# Interface edits in a minibinder for a Paracoccus rhodanese domain

The target is a rhodanese domain-containing protein from Paracoccus. Its site consists mostly of loops, where prolines and other nonpolar residues lie among arginines and glutamates. The binder is a helical protein of 68 residues. Every structure and binding outcome here comes from computation, not experiment.

Target sequence: MRFVAHMAVLALVSLQPQPLAAEDLFDAGSGLRIAAYRAPVPGSVPGGRVIGADDLARIAAEGALLLDVLPAPGHMTRPDGSWIMPERHQTIAGAVWLPETGRGDIAPDIADYLDQSLALCTGGKRAHPIAVFCRSDCWMSWNAVQRIAGLGYDNLYWFPGGIEEWQDLGRPMQTAIPLPVGAAACR

Starting binder: QEERNQLAFYRALERRLGDEYTPEELEEIARNFLAAASKRGRNFSSEEYERRVAQRSDGSLDLDWWWQ

This is the structural model for those sequences.
């Protein structure tokens, strides 16, 4: 490292391009994550409380709605509202899977799907406890908590440990089956 | 080359989901996944696809890297 002279040349470089700003990772209007969804997540979420696996198990036993928001790349929906997709995953036992609802930018039909599914699964009660998760280090559940808070739900939990933490602890799992678009029952 | 990739992906889906979906639905799933991957700028060669399918001992697909 030839270095004092190289330090002077590096100062010339610093007069050049601005560093890339965070707007490549976040939507400026909503503040939601739109890229690099598996990067390390923060320690908090606006509109929700962070919980670990023990608290998740407790509130689940008390009747909390557990929401899996893992995406379904390559999905389609049938005319009856059922989902078809290239991969099914294992999820936390008792969870309802709402695919695609944790992306930073969602189409109007996914926004309607989320709104209608929440109303169905909470009985329309905005204070019904809801815990949101996806994988470990998965920004989509962080997005979904904020989006759900924006719909007026005020008893929200975020489980950032996600599916992997639950599975690593040997806790109950199930095959994830997505709630149909326009479902008549929350199952 | 694109047709070869679609056929390889279709066959992987058929092995895992053929009892659940019709052949027409499996073709649509394969097409939509490849279109989504291309829209995100992911190169989806038949060799890369076969390598990812072959890595999973239970025959499931490793799709996480497509949306990272």
């Amino acid at each position: 490292m030839r270095f004092v002279a190289h330090m002077a040349v590096l100062a010339l470089v610093s007069l050049q391009p601005q560093p890339l700003a965070a707007e490549d990772l976040f939507d400026a209007g909503s503040g939601l994550r739109i890229a690099a969804y598996r990067a390390p997540v923060p320690g908090s979420v606006p509109g929700g409380r962070v919980i670990g696996a023990d608290d998740l198990a407790r509130i689940a036993a008390e009747g909390a709605l557990l929401l899996d928001v893992l995406p379904a790349p390559g999905h389609m929906t049938r005319p009856d509202g059922s989902w078809i997709m290239p991969e099914r995953h294992q999820t936390i036992a008792g969870a309802v899977w709402l695919p695609e609802t944790g992306r930073g930018d969602i189409a109007p039909d996914i926004a309607d799907y989320l709104d209608q599914s929440l109303a169905l699964c909470t009985g329309g009660k905005r204070a019904h406890p809801i815990a949101v998760f996806c994988r470990s280090d998965c920004w989509m559940s962080w997005n979904a908590v904020q989006r759900i808070a924006g719909l007026g739900y005020d008893n929200l939990y975020w489980f950032p440990g996600g599916i992997e933490e639950w599975q690593d602890l040997g806790r109950p799992m199930q095959t994830a089956i997505p709630l149909p678009v326009g479902a008549a029952a929350c199952r | 080359q694109e047709e070869r990739n679609q056929l390889a992906f279709y066959r992987a889906l058929e092995r895992r989901l053929g009892d659940e979906y019709t052949p027409e639905e499996l073709e649509e799933i394969a097409r939509n996944f490849l279109a989504a991957a291309s829209k995100r700028g992911r190169n989806f060669s038949s060799e890369e696809y076969e390598r990812r399918v072959a890595q999973r001992s239970d025959g499931s697909l490793d799709l996480d890297w497509w949306w990272q």

Each round edits the incumbent, the best design so far. Target residues are identified as such; all others belong to the binder.

## 1. Y21W/N32L/Q68W

Loop residue Y21 packs against target R78 and I84 and hydrogen-bonds to target R88. N32, in helix 2, touches target G74 and M76, and terminal Q68 touches target R38. Given Y21W/N32L/Q68W, the variant is expected to fall far short of the incumbent in binding. Its placement is unreliable, so no single edit can be blamed.

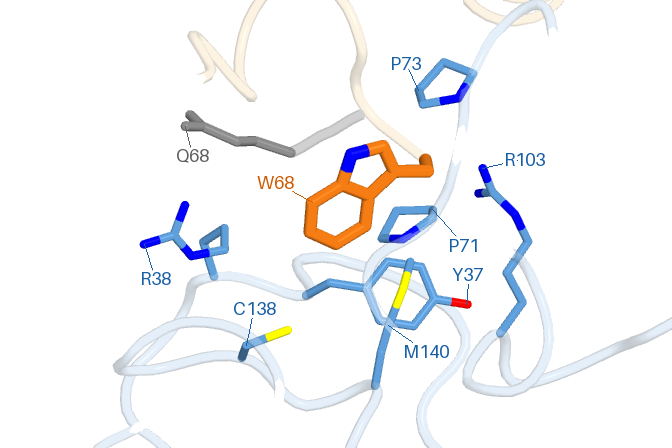
Q68W, overlaid on the earlier pose near target Y37, R38 and M140, with the old side chain gray, the new one orange and target residues blue. Throughout, dashed lines are the polar contacts of just the one model drawn; the text follows the consensus of the predictions, so the two can differ.

## 2. L17M/E25N/L63D

L17 (helix 1) rests on target P86, and L63 (helix 4) on target P86 and E87. E25 (helix 2) forms a salt bridge with target R78 and touches target I84. Together, the edits yield a looser predicted binder. The pose is again uncertain, though removing a salt-bridging charge and adding an acid beside target E87 are both plausible costs.

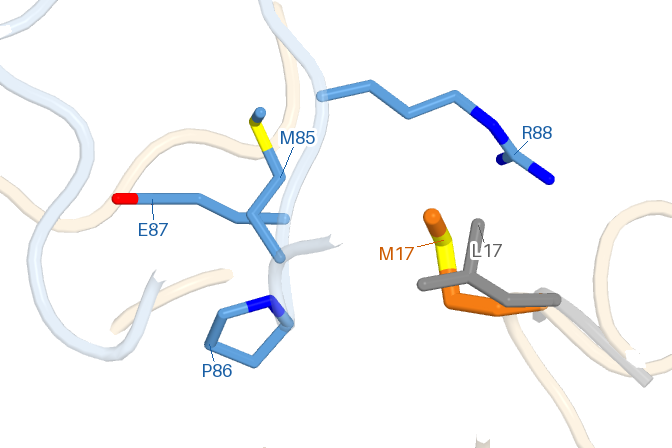
L17M beside target M85, P86, E87 and R88.

## 3. F33L

F33, in helix 2, lies against target P73 and G74. In simulations, the F33L variant is predicted to bind about as favorably as the incumbent and is not retained. Leucine keeps both contacts and reaches target P86, while W66 gains target P73 and F9 loses target P86. An aromatic ring appears dispensable here.

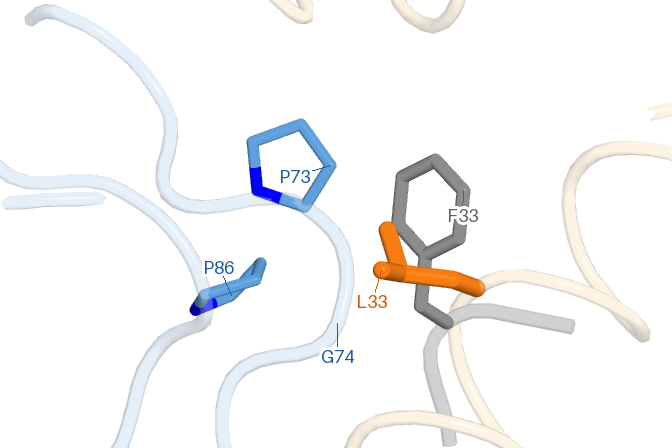
F33L with target P73, G74 and P86.

## 4. W67L

W67, in helix 4, contacts target Y37, R38, P71, P73, C138 and M140. With W67L, binding is expected to increase, and the variant becomes the incumbent. Leucine makes no persistent contact, but I29 gains target M76 and D62 forms a salt bridge with target R135, while L63 leaves target P86. Despite its many contacts, the bulky indole may have hindered seating elsewhere.

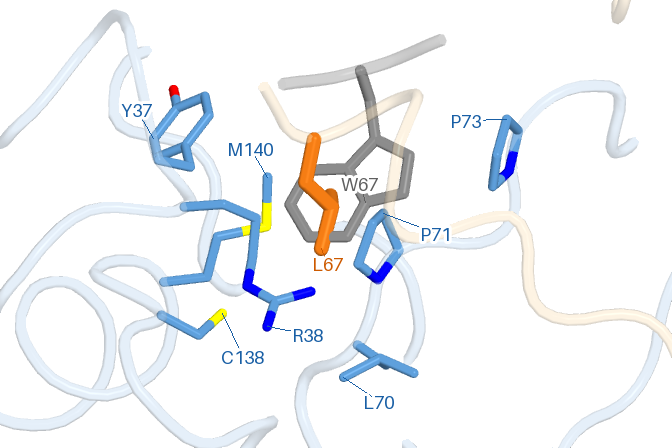
W67L near target Y37, R38, P71, P73 and M140.

## 5. Y21F

Y21 now packs on target I84 and hydrogen-bonds to the backbone of target M85. Given Y21F, the variant is expected to bind less well than the incumbent. The ring still meets target I84, but the hydrogen bond disappears and I29 loses target M76. The hydroxyl probably anchors this loop.

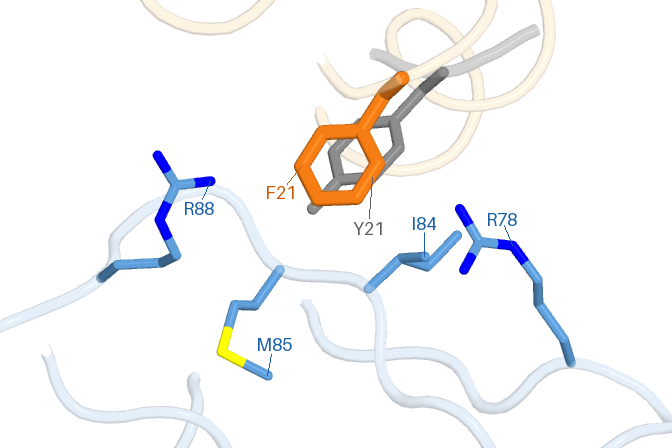
Y21F with target I84, M85 and R88.

## 6. D62N/D64A/L67K

Loop residue D62 and helix 4 residue D64 both form salt bridges with target R135. D62 also makes a backbone hydrogen bond to the like-charged target E87, and L67 has no stable partner. These edits yield a weaker modelled binder. N62 and A64 only graze the target, K67 meets target R38, and L63 loses its backbone bond to target E87. Losing both salt bridges may contribute, but the effects cannot be separated.

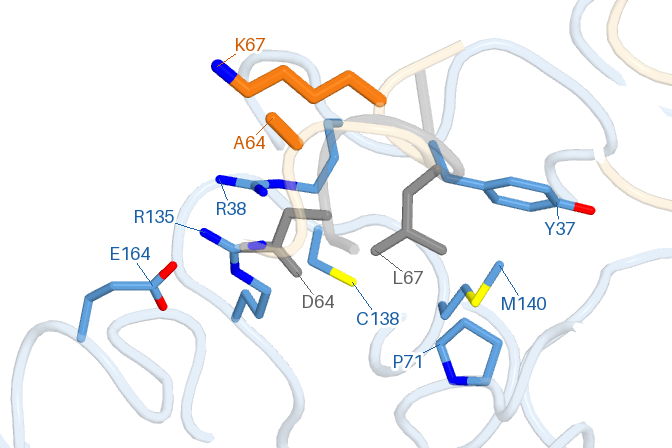
D64A and L67K near target R38, R135 and E164.

## 7. F33Y

F33 currently touches target P73, G74 and P86. In the modelled complex, F33Y binds about as well as the incumbent, which stays. Tyrosine keeps only target P86, and both the D62 salt bridge and the L63 backbone bond are lost. The contacts do not explain why this costs so little.

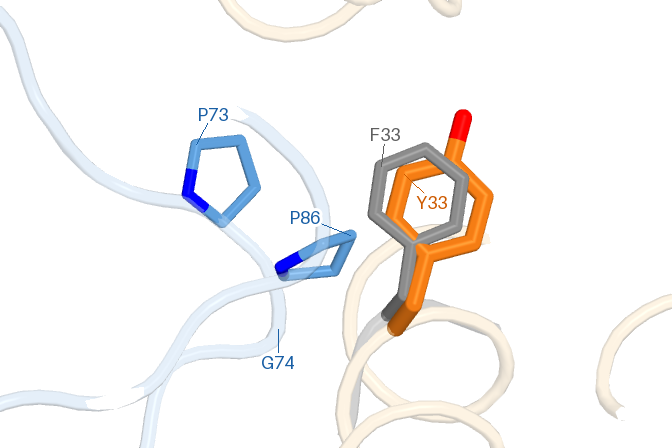
F33Y with target P73, G74 and P86.

## 8. L63Y

L63 packs against target E87 and bonds to it through the backbone. With L63Y, binding is expected to decrease. Tyrosine touches target P73 and E87 but lacks the backbone bond, and I29 loses target M76. The larger ring may disturb the backbone's approach.

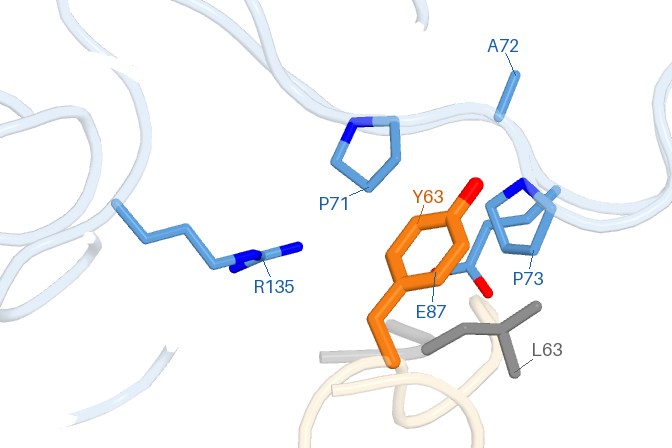
L63Y among target P71, P73, E87 and R135.

## 9. D62K

D62 pairs with target R135, but its backbone bond to target E87 brings two acids close together. Given D62K, the variant is expected to surpass the incumbent in binding, and it is carried forward. Lysine keeps the backbone bond, and D64 gains target L70. Relief of repulsion with target E87 may outweigh the new like-charge proximity to target R135.

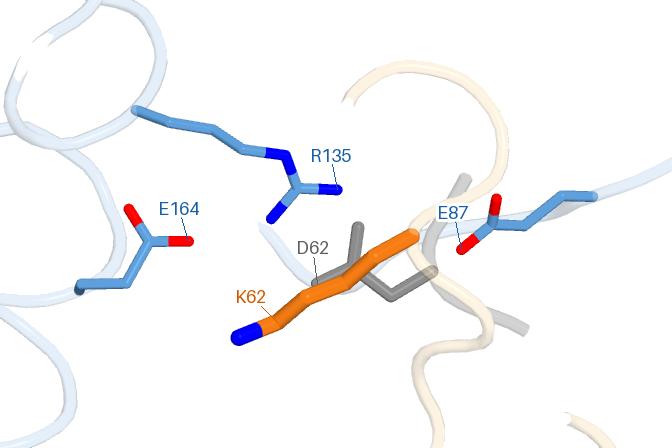
D62K with target E87, R135 and E164.

## 10. L63Q

L63 now packs on target P86 and E87, keeping its backbone bond to the latter. L63Q yields a much looser predicted binder. Glutamine finds no lasting partner, the pose shifts, and L61 and K62 also lose their backbone bonds to target E87. Leucine's nonpolar shape probably holds this whole segment in place.

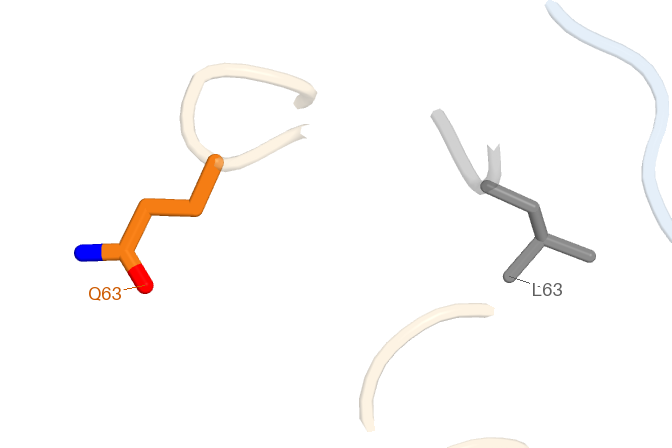
L63Q, with the old binder overlaid on the new pose and no target residue near enough to draw.

## 11. Y49L

Y49, in helix 3, has no consistent target contact. In simulations, the Y49L variant is predicted, with some doubt, to bind less favorably than the incumbent and is set aside. Leucine is equally detached, so contacts offer no explanation.

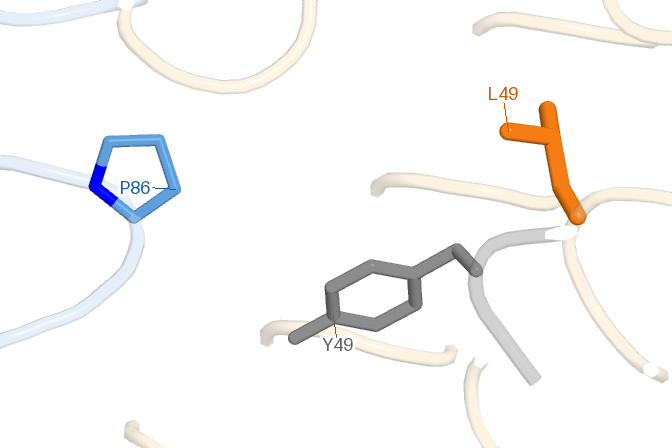
Y49L near target P86.

## 12. Y21E/L63V/D64E

Y21 engages target I84 and M85, and L63 target P86 and E87. D64 packs on target L70 and P73 and pairs with target R135, close to target E87. With all three edits, binding is expected to drop sharply. The pose moves: E21 keeps only target I84, V63 grazes target E87, and E64 grazes target H89. E20 also loses its salt bridge with target R88. Several anchors weaken together, so individual costs are unknown.

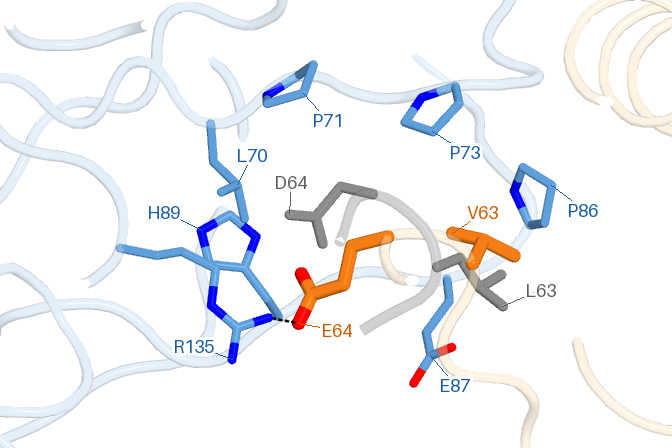
L63V and D64E near target L70, P73, E87, H89 and R135.

## 13. I29L

I29, in helix 2, packs across target I84, M85 and P86. Given I29L, the variant is expected to fall short of the incumbent in binding. Leucine misses target P86, and N32 loses a hydrogen bond to the backbone of target H75. Isoleucine's branching apparently suits this surface better than that of its isomer.

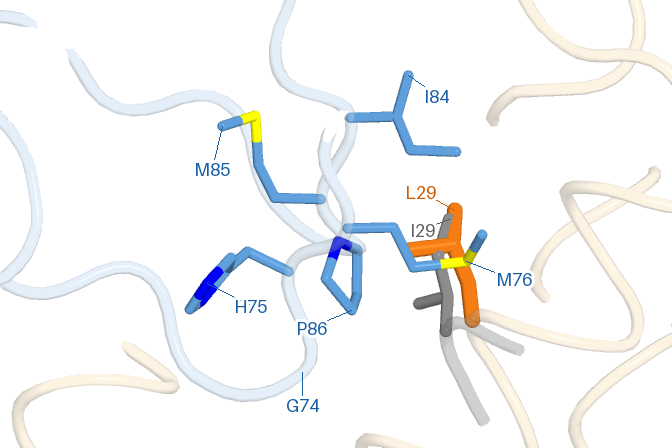
I29L with target H75, I84, M85 and P86.

## 14. E25D/E28Q/L61D

In helix 2, E25 pairs with target R78 and touches target I84, while E28 touches target M76. Loop residue L61 packs on target E87 and bonds to it through the backbone. The combination yields a far weaker predicted binder. D25 keeps the salt bridge but loses target I84, which Q28 adds. D61 detaches, and positions 61 to 63 all lose their backbone bonds, despite new contacts from Y49 and V53. Repulsion between D61 and target E87 is a plausible but unisolated cause.

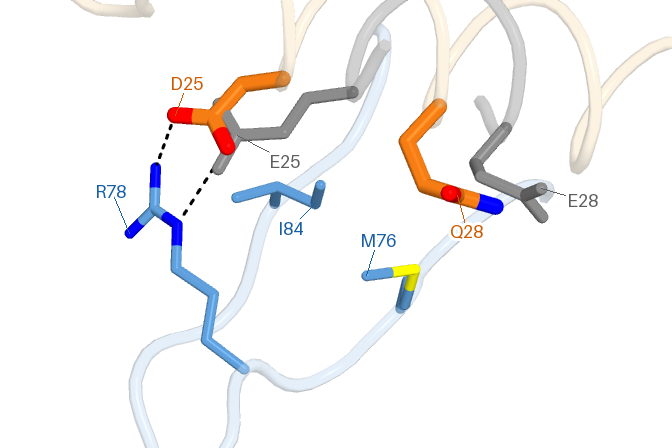
E25D and E28Q with target M76, R78 and I84.

## 15. D19G/A36E/L61V

D19 (helix 1) and A36 (helix 2) lack regular target contacts, while L61 packs on and bonds to target E87. In simulations, this variant is predicted to bind more favorably, and it replaces the incumbent. E36 packs on target P73, hydrogen-bonds to the backbone of target G74 and forms a salt bridge with target R103. V61 keeps the backbone bond, and G19 stays clear. The added acid offers a likely explanation, although it is never tested alone.

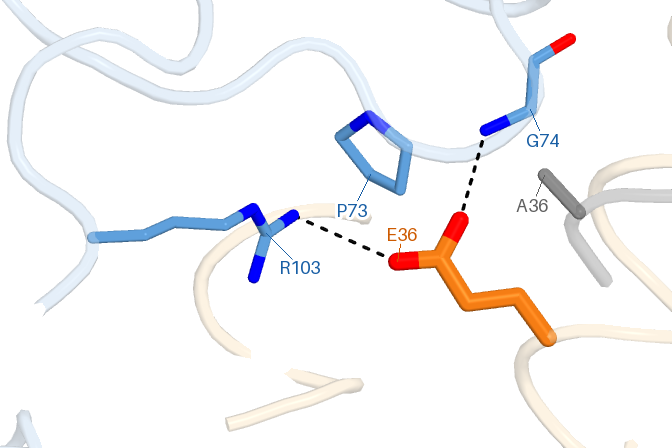
A36E with target P73, G74 and R103.

## 16. Y21F

In this incumbent, Y21 still touches target I84 and bonds to the backbone of target M85. With Y21F, binding is expected to decrease greatly. The hydrogen bond vanishes while the packing remains, and Q68 loses target Y37. As in round 5, the hydroxyl appears important.

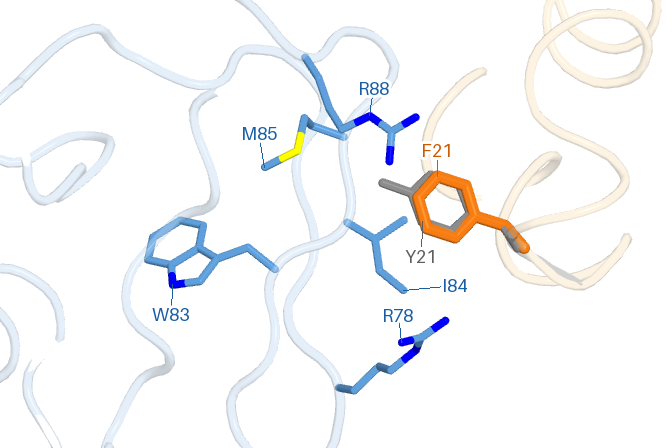
Y21F with target W83, I84 and M85.

## 17. L63T

L63 packs on target E87 and shares a backbone bond with it. Given L63T, the variant is expected to bind less well than the incumbent. Threonine disengages and the pose shifts. S60, V61 and K62 lose their hydrogen bonds to target E87, which pairs with R52 instead, while Y49 meets target P86. A small polar side chain apparently cannot seat the segment as leucine does.

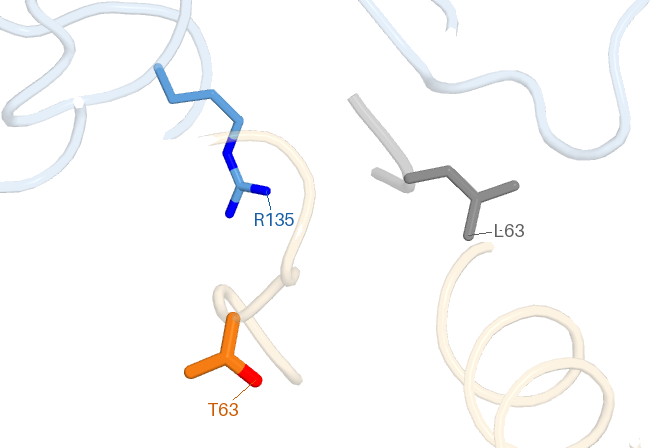
L63T near target R135, with the old binder overlaid on the new pose.

## Final design and target preferences

The best design is the round 15 variant, carrying D19G/A36E/L61V/D62K/W67L. It is predicted to bind far better than the start, with a confidently modelled interface.

Final binder: QEERNQLAFYRALERRLGGEYTPEELEEIARNFLAEASKRGRNFSSEEYERRVAQRSDGSVKLDWWLQ

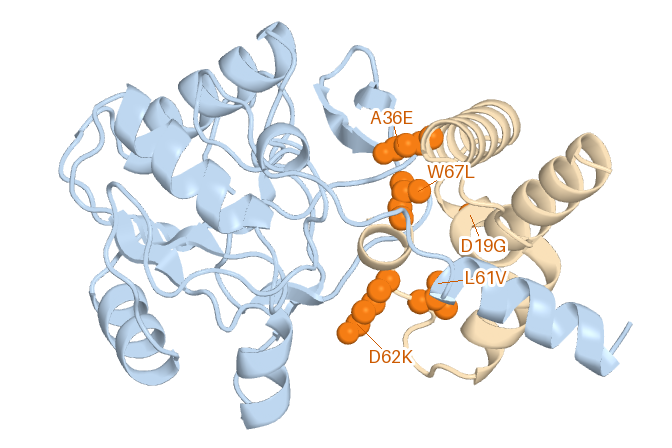
The final complex, with the target pale blue, the binder pale orange and side chains that differ from the start as orange spheres.

The predictions favor nonpolar cover over target I84 to P86, supplied by L13, L17, Y21, I29 and F33. They prefer tyrosine at 21, whose hydroxyl can bond to the target backbone, and isoleucine at 29. Position 33 tolerates phenylalanine, leucine or tyrosine.

They also favor hydrogen bonds from positions 60 to 63 to target E87, apparently supported by leucine at 63. Lysine is preferred over aspartate at 62, and in the final model it pairs with target E164. Acids at 20, 25, 36 and 64 meet target R88, R78, R103 and R135, respectively, though none is tested individually.

The predictions argue against removing the Y21 hydroxyl, placing polar or aromatic residues at 63, and adding acids to the loop beside target E87. At 67, they favor leucine over tryptophan despite the larger residue's broader reach.